Interviewer: The target is a TLDc domain-containing protein: MVGVTWRLAFSTTRHGSSLKALYRKLSGTDSPALIVIKDAIFGAFLSHPLRLSEAFYGTGETFLFMLHPRYKCFRWTGENSFFIKGDLDCFAVGGGSGHFGLWVDENLFLGRSSPCYTFNNCCLSETDDFRIMELEVWTFSN

The starting nanobody, numbered sequentially along its chain: QVQLQESGGGLVQAGGSLRLSCAASGNSFSTFVMGWYRQAPGKEREFVAAILRSGITSYADSVKGRFTISRDNAKNTVYLQMNSLKPEDTAVYYCASLFEGYWGQGTQVTVSS

Folding the sequences together gives this model.
């Protein structure tokens, strides 16, 4: 990570609220990505770009985080390998037993967060279901 | 390893202002998200403000409009300008490098009526 440059690859403010547009914006990259959800900052660091996939992918470098009300970082537990999943109508980070650490709909407008086995996280938001004020995705370049 | 050093705390009357500084050592990843948290006696450490390397900011509702977080990436330093201070702002203020979980030692801010 030393010497890398962060780039804003996508934001709902600049690029609209479409998961398909987000997938398109990240296509052709192979860098890790950081997803930041506002106005209470929380999100996920992804080991690989968010993309459509038939199964969960990525590595244990993936983690969930929250800044409010307190700082917490939820790293891989080793219980499963359900890191990143991209579907046409949603994406998810962290899973197991029908629960997702972070889930976001195709309009990047509705989200859900629950404890999951992958990260042993708490709910990242004040409520299990939340509305997204803004979503940003950052990528690395060398 | 990231090292964080806060400065600028002190005693100030209500309605006054203070500017906190946090000098950080570290790379662009470890300092990508920097923040200020505070802890009053007998309470848990709570979020005050955060700033991304890009300059994008977020604030706790209790400080919006009164506090401004900023950063100087060339100096690797983060600032918290605190205006219109209230007695309830009294706390130890901590600078944090959030993705790696490093914290400074804290600087005391005391706001008297």
């Amino acid at each position: 990570m030393v010497g890398v440059t962060w780039r804003l690859a996508f934001s709902t403010t600049r690029h609209g609220s479409s998961l398909k547009a987000l997938y398109r914006k990240l296509s052709g990259t192979d860098s890790p990505a950081l997803i930041v959800i506002k106005d209470a900052i929380f999100g996920a660091f992804l080991s690989h770009p968010l993309r459509l996939s038939e199964a969960f992918y990525g590595t244990g470098e993936t983690f969930l985080f929250m800044l409010h009300p307190r700082y917490k970082c939820f790293r891989w537990t080793g219980e499963n390998s359900f890191f990143i999943k991209g579907d046409l109508d949603c994406f998810a980070v962290g899973g197991g037993s029908g629960h997702f650490g972070l889930w976001v709909d195709e309009n990047l407008f509705l989200g859900r967060s629950s404890p999951c086995y992958t990260f042993n996280n708490c709910c990242l938001s004040e409520t299990d279901d939340f509305r997204i004020m803004e979503l940003e995705v950052w990528t690395f370049s060398n | 390893q990231v090292q964080l050093q806060e400065s600028g705390g002190g005693l100030v009357q209500a309605g006054g202002s203070l500017r906190l500084s946090c000098a950080a050592s570290g790379n662009s990843f470890s300092t990508f998200v920097m923040g200020w948290y505070r802890q009053a006696p007998g309470k848990e450490r709570e979020f005050v403000a955060a700033i991304l390397r890009s300059g994008i900011t977020s604030y706790a509702d209790s400080v919006k409009g009164r506090f401004t977080i900023s950063r100087d990436n060339a100096k690797n330093t983060v600032y918290l300008q605190m205006n219109s201070l209230k007695p309830e702002d009294t706390a130890v203020y901590y600078c944090a490098s959030l993705f790696e979980g490093y914290w400074g030692q804290g600087t005391q801010v005391t706001v008297s009526s």

Designer: All structures and binding effects here come from computation, not measurement.

Interviewer: The binder's E100, in CDR3, only grazes the target's Y71. What's the binding verdict on E100Y?

Designer: No real predicted change, so the start remains the running best. The tyrosine merely brushes the target's M1, which suggests a peripheral position.

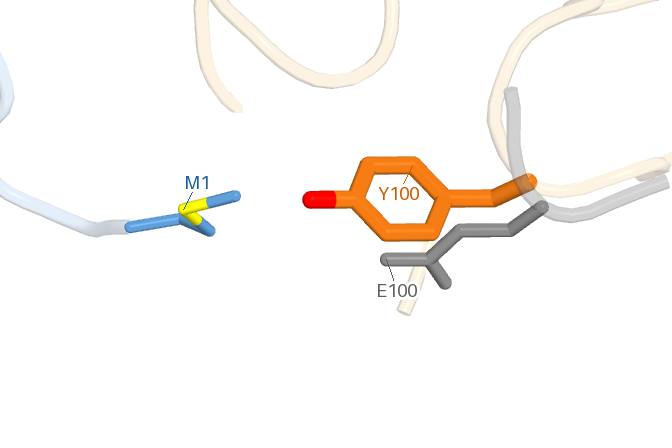
E100Y near the target's M1, with the old side chain gray, the new one orange and target residues blue. These views use one predicted model apiece and draw its polar contacts as dashes; the description keeps to bonds found in a majority of the models.

Interviewer: The binder's I56, in CDR2, rests against the target's K38. Does the I56Y variant bind more tightly or more loosely?

Designer: More tightly, by prediction, and it becomes the running best. Tyrosine keeps that contact, and its ring may offer the long lysine side chain a broader surface.

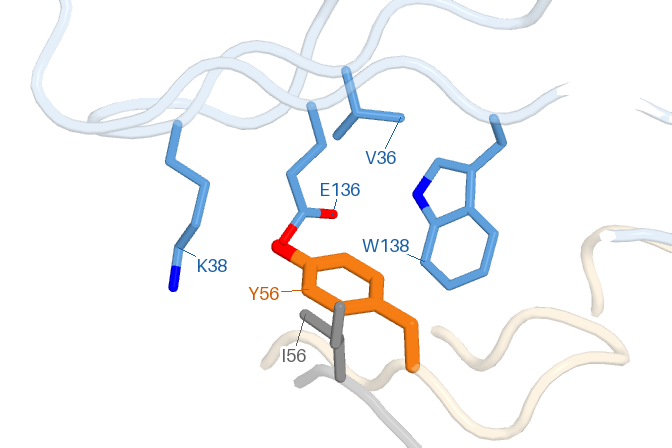
I56Y with the target's V36, K38, E136 and W138.

Interviewer: In CDR1, F32 lies against the target's W6 and L34. Is F32E beneficial, detrimental or neutral?

Designer: Predicted detrimental, so it is dropped. Glutamate loses both contacts and touches only the target's W138. A charge probably suits this hydrophobic patch poorly.

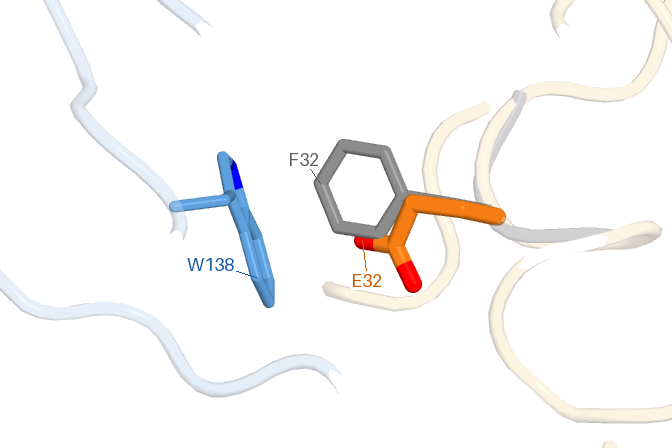
F32E beside the target's W138, with the old binder laid onto the new pose.

Interviewer: L98, in CDR3, touches the target's L67 and Y71, and its backbone hydrogen-bonds to Y71. What's the verdict on L98I?

Designer: Weaker predicted binding, and it is set aside. Isoleucine keeps all those contacts, so they don't explain the result. Branching next to the backbone may fit less comfortably.

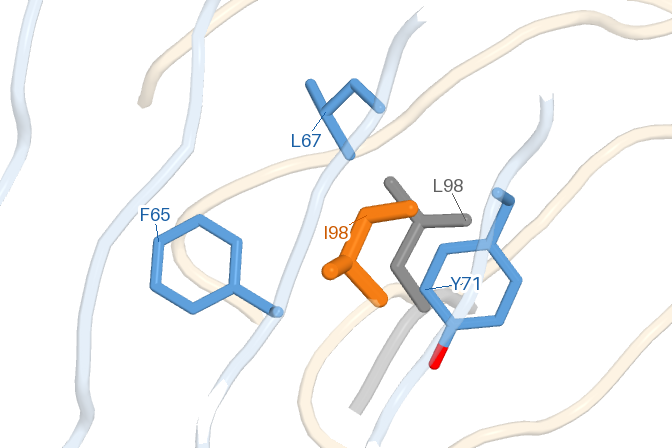
L98I with the target's F65, L67 and Y71.

Interviewer: In CDR2, S54 touches the target's W138 and S58 its I41. Tighter or looser with S54Y and S58W?

Designer: Far looser in the prediction, with no reliable binding pose, so neither stays. Two large rings replacing serines may crowd the interface, though either alone could be responsible.

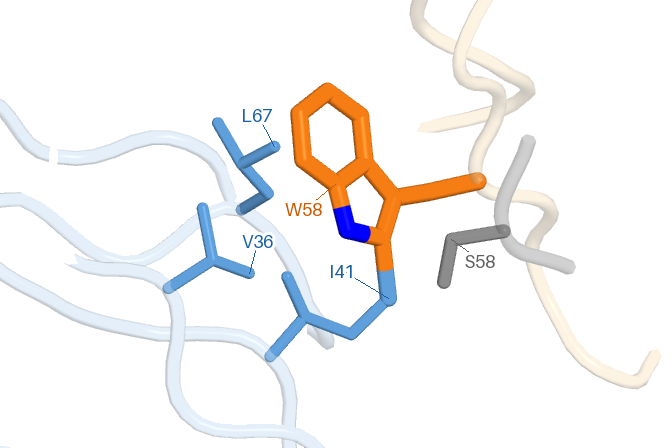
S58W with the target's V36, I41 and L67.

Interviewer: S28 in CDR1 skims the target's V4 and W6, and R53 in CDR2 skims W6. Which label fits S28A with R53Y?

Designer: Predicted beneficial, giving a new running best. The pose shifts. A28 nestles against the target's V4, T5, W6 and F140, and its backbone hydrogen-bonds to W6, while Y53 meets W6 and W138. The binder's framework Y37 loses its contacts. Better packing around the tryptophans plausibly outweighs that, but the credit belongs to the pair.

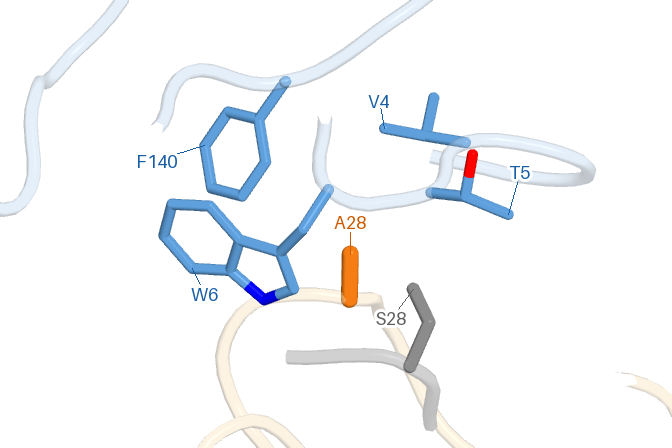
S28A with the target's V4, T5, W6 and F140.

Interviewer: In CDR2, L52 now touches the target's L67, and Y53 those two tryptophans. Your verdict on L52R with Y53S?

Designer: Much weaker predicted binding and no trustworthy pose, so both are discarded. Putting a charge by a hydrophobic surface and removing a ring could each be costly.

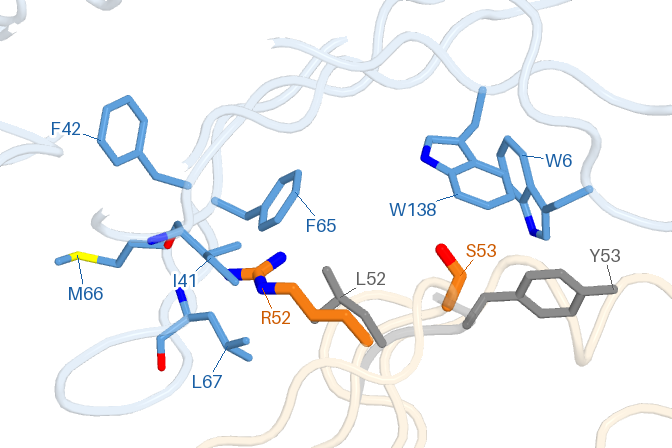
L52R and Y53S laid onto the earlier pose, near the target's W6, I41, L67 and W138.

Interviewer: V33, in CDR1, contacts the target's Y71, while S58 touches L67 and hydrogen-bonds to its backbone. Do V33L and S58K tighten or loosen binding?

Designer: They are predicted to tighten it, and both join the running best. L33 keeps the Y71 contact. K58 forms a salt bridge with the target's D39 and lies along I41 and L67, and the binder's Y56 also hydrogen-bonds to D39. Lysine seems well matched, with a greasy stem and a charged tip, though its share isn't isolated.

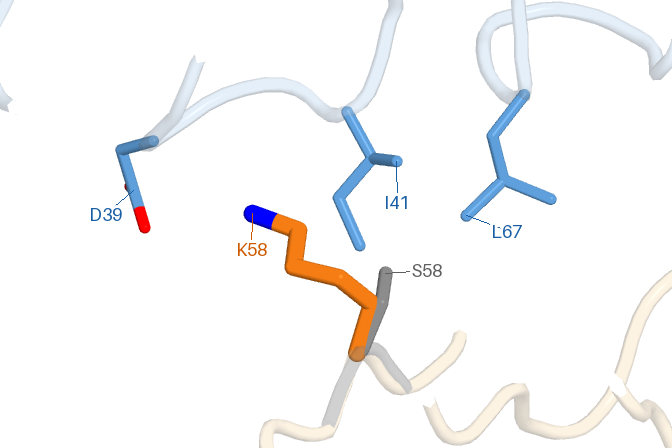
S58K with the target's D39, I41 and L67, the old binder laid onto the new pose.

Interviewer: In CDR1, F29 sits against the target's W6, F45 and F63, and L33 against Y71. How would you label F29G with L33Q?

Designer: Strongly detrimental, as modelled, so neither is kept. The pose moves, G29 makes no lasting contact, Q33 touches W6 instead, and the binder's A28 loses its hydrogen bond. Removing a ring from an aromatic cluster is a likely contributor.

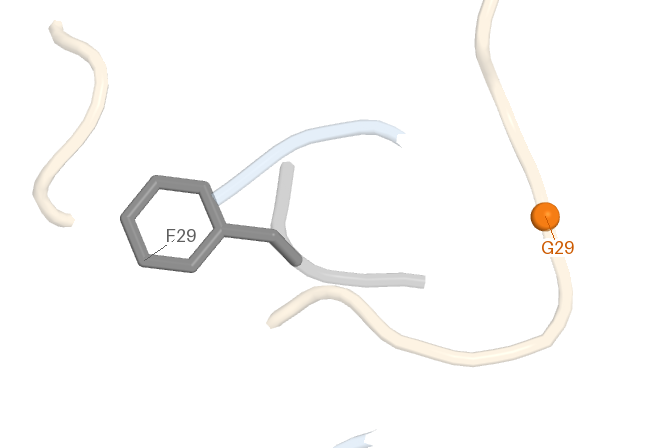
F29G, with the old binder laid onto the new pose and no target residue close enough to draw.

Interviewer: L52 now contacts the target's I41, and L98 holds Y71 by packing and a backbone hydrogen bond. What's the verdict on L52F with L98Q?

Designer: Far weaker predicted binding, so the running best stands. F52 adds the target's L67, but Q98 loses the hydrogen bond and K58 loses its salt bridge. The ring may disturb its neighbors, or glutamine may replace leucine poorly.

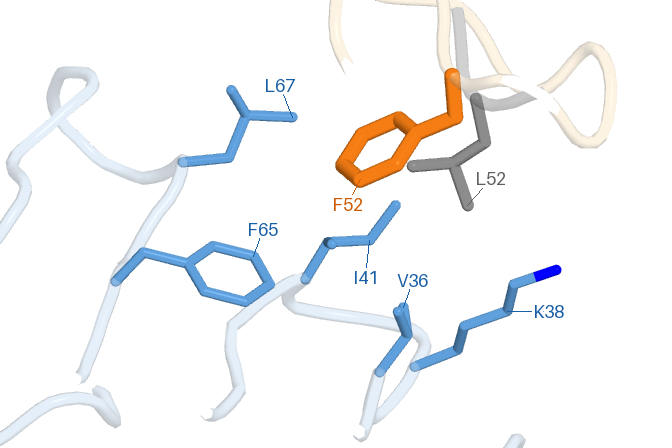
L52F with the target's V36, K38, I41, F65 and L67.

Interviewer: F32 touches the target's W6, L34, V36 and W138, and L52 touches I41. Tighter or looser with F32Y and L52F?

Designer: Much looser, the prediction says, and no dependable pose emerges. Both are dropped. The added hydroxyl may be unwelcome among hydrophobic residues, but L52F appears in both these setbacks and is also suspect.

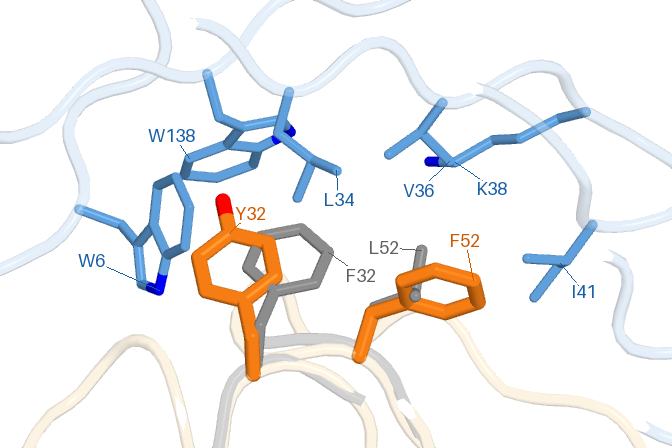
F32Y and L52F laid onto the earlier pose, with the target's W6, L34, V36, I41 and W138.

Interviewer: T31 in CDR1 and T57 in CDR2 make no steady contact, while S54 touches the target's W138. Which label for T31I, S54D and T57A together?

Designer: Predicted beneficial, and all three enter the running best. D54 keeps W138 and forms a salt bridge with the target's K38, although it also sits near the like-charged E136. I31 and A57 still have no steady partner. The bridge is the visible explanation, but indirect help from the other edits remains possible.

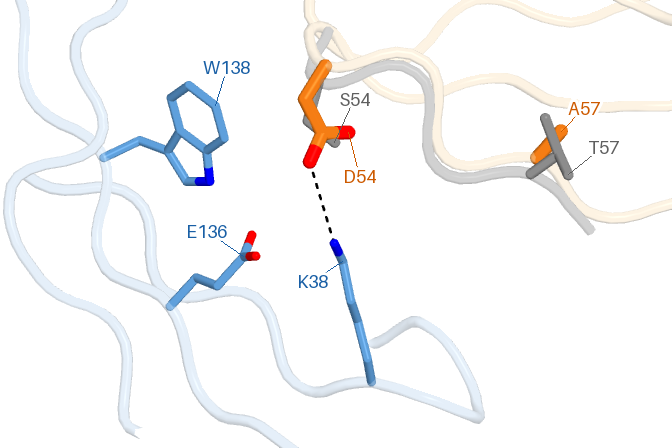
S54D and T57A with the target's K38, E136 and W138.

Interviewer: L33 leans on the target's Y71, and Y53 on W6 and W138. What's the verdict on L33Y with Y53W?

Designer: Far weaker computed binding, so neither carries forward. W53 keeps both partners, but Y33 trades Y71 for I41 and L67, and the binder's A50 and K58 lose L67. The larger rings may displace useful packing.

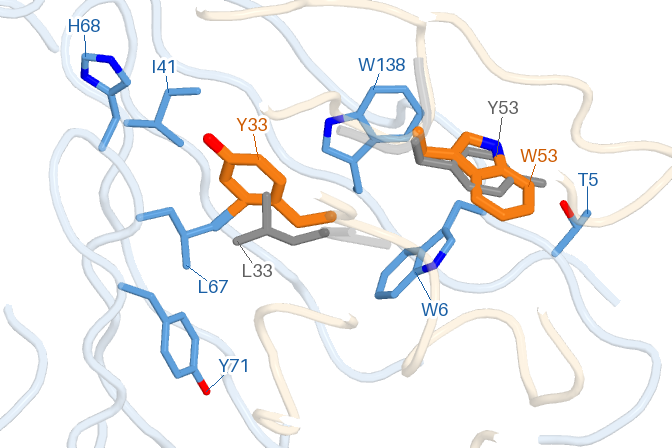
Y53W and L33Y with the target's W6, I41, L67, Y71 and W138.

Interviewer: A28 fits against the target's V4, T5, W6 and F140, and L33 against Y71. Do A28G and L33F bind more tightly or more loosely?

Designer: More loosely, by prediction, and they are left behind. G28 retains only its backbone hydrogen bond, while F33 keeps Y71 and adds I41, F65 and L67. Those extra contacts may not repay the lost methyl group, or may themselves reflect crowding.

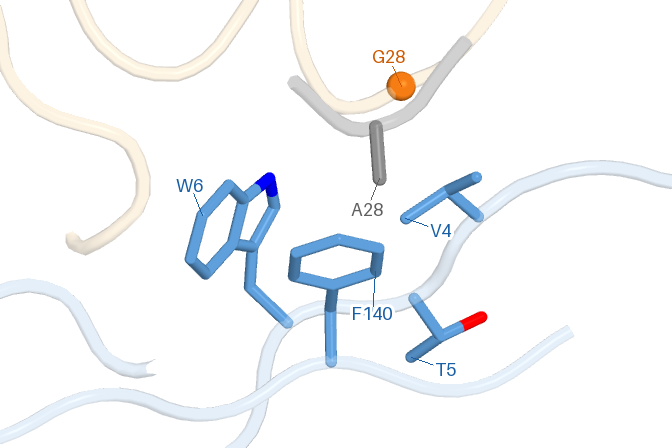
A28G with the target's V4, T5, W6 and F140.

Interviewer: K58 pairs with the target's D39 and touches I41 and L67, and L98 holds Y71. Choose a label for K58R with L98V.

Designer: Strongly detrimental in the model, so both go. Arginine keeps the packing but loses the salt bridge, suggesting that charge alone isn't enough. V98 retains its contacts, though it branches like the earlier isoleucine, and L33 loses Y71.

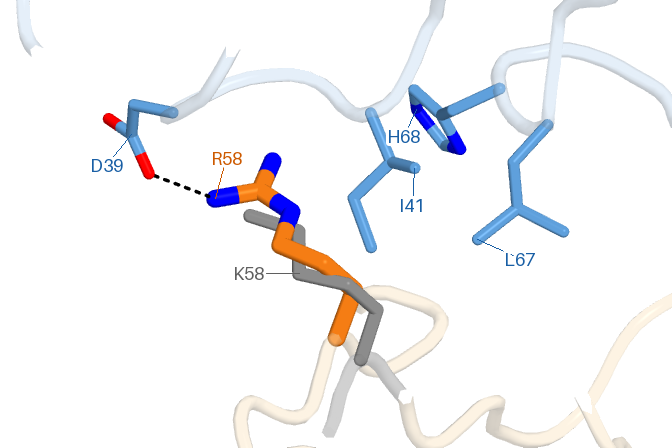
K58R with the target's D39, I41, L67 and H68.

Interviewer: F29 touches the target's F45 and F63, K58 pairs with D39, and F99 in CDR3 touches L34, F63 and F65. Your verdict on F29Y, K58E and F99A?

Designer: Much weaker predicted binding, and none is retained. Y29 swaps F63 for W6 and F140. E58 gives up the salt bridge and hydrogen-bonds to the target's H68. A99 keeps only a backbone hydrogen bond to R75. Reversing the charge and vacating a hydrophobic patch probably both hurt.

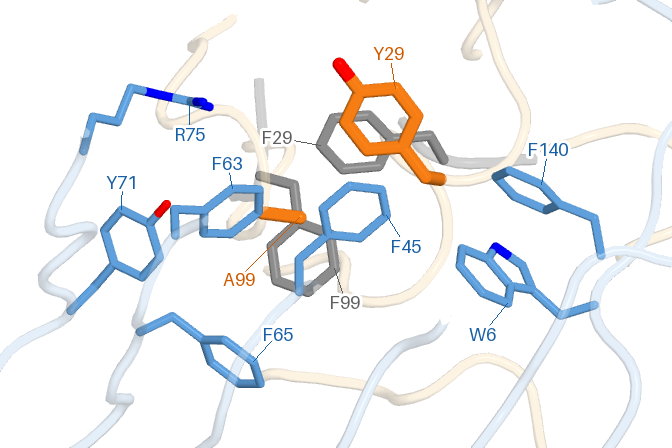
F29Y and F99A with the target's W6, F45, F63, F65, R75 and F140.

Interviewer: Y53 meets the target's tryptophans, K58 its D39, and F99 that hydrophobic patch. Tighter or looser with Y53F, K58A and F99N?

Designer: Far looser, as computed, so the running best holds. F53 keeps both tryptophans, but A58 cannot form the salt bridge, N99 retains only the backbone bond, and A28 loses most of its packing. The same two losses recur, so their costs remain entangled.

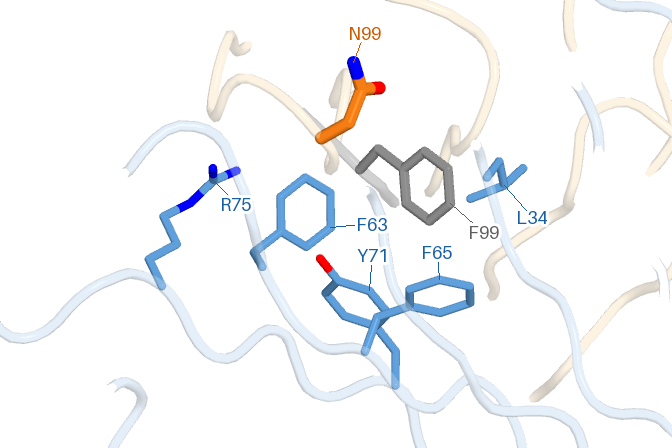
F99N with the target's L34, F63, F65, Y71 and R75.

Interviewer: A28 touches the target's V4, T5, W6 and F140, while Y56 lies on K38 and I41 and hydrogen-bonds to D39. Which label for A28W with Y56Q?

Designer: Predicted strongly detrimental, and both are dropped. W28 exchanges T5 for F45. Q56 touches and hydrogen-bonds to K38 but loses I41 and D39. Tryptophan may be too bulky, and glutamine gives up a ring that helped on its own.

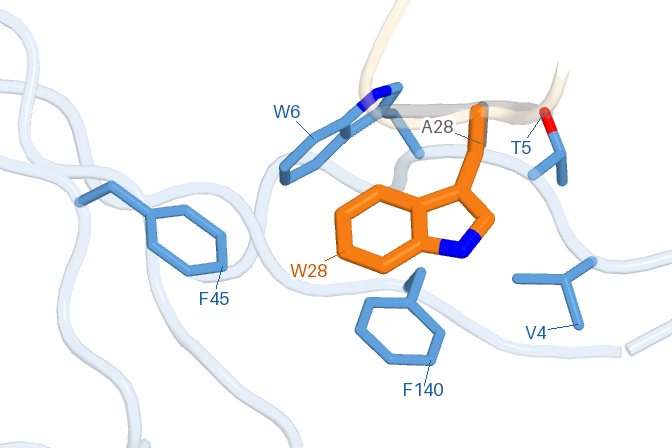
A28W with the target's V4, T5, W6, F45 and F140.

Interviewer: Which design is best overall?

Designer: The one carrying S28A, T31I, V33L, R53Y, S54D, I56Y, T57A and S58K, predicted to bind far better than the start, with a confidently modelled interface: QVQLQESGGGLVQAGGSLRLSCAASGNAFSIFLMGWYRQAPGKEREFVAAILYDGYAKYADSVKGRFTISRDNAKNTVYLQMNSLKPEDTAVYYCASLFEGYWGQGTQVTVSS

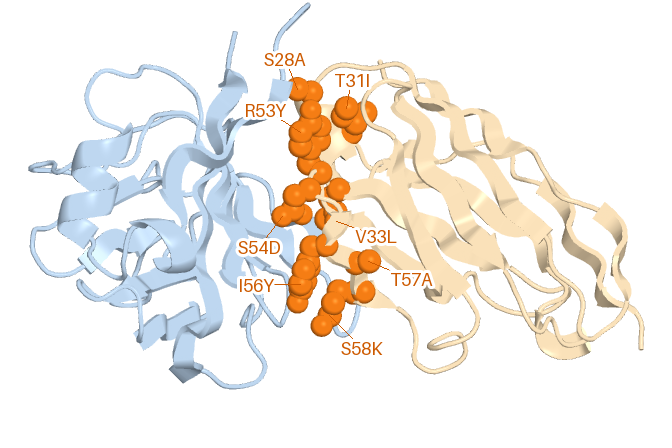
The final complex, with the target pale blue, the binder pale orange and the changed side chains as orange spheres.

Interviewer: What does this target want from a binder?

Designer: The predictions favor hydrophobic cover for its strands. The binder's F29 meets the target's F45 and F63, F32 meets W6, L34, V36 and W138, and F99 meets L34, F63 and F65. A small alanine at binder position 28 fits beside W6, and tyrosine at 53 spans both tryptophans.

Around the target's charged K38 and D39, they favor aspartate at binder position 54, tyrosine at 56 and lysine at 58. Leucines suit positions 33 and 98, against the target's Y71, and 52, against I41.

They disfavor a negative charge at 32 and early branching at 98. More tentatively, since these edits came in combinations, avoid removing the rings at 29, 53, 56 and 99, replacing K58, or adding bulk at 28, 33 and 52. In these predictions, a side chain that fits serves better than one that simply touches more.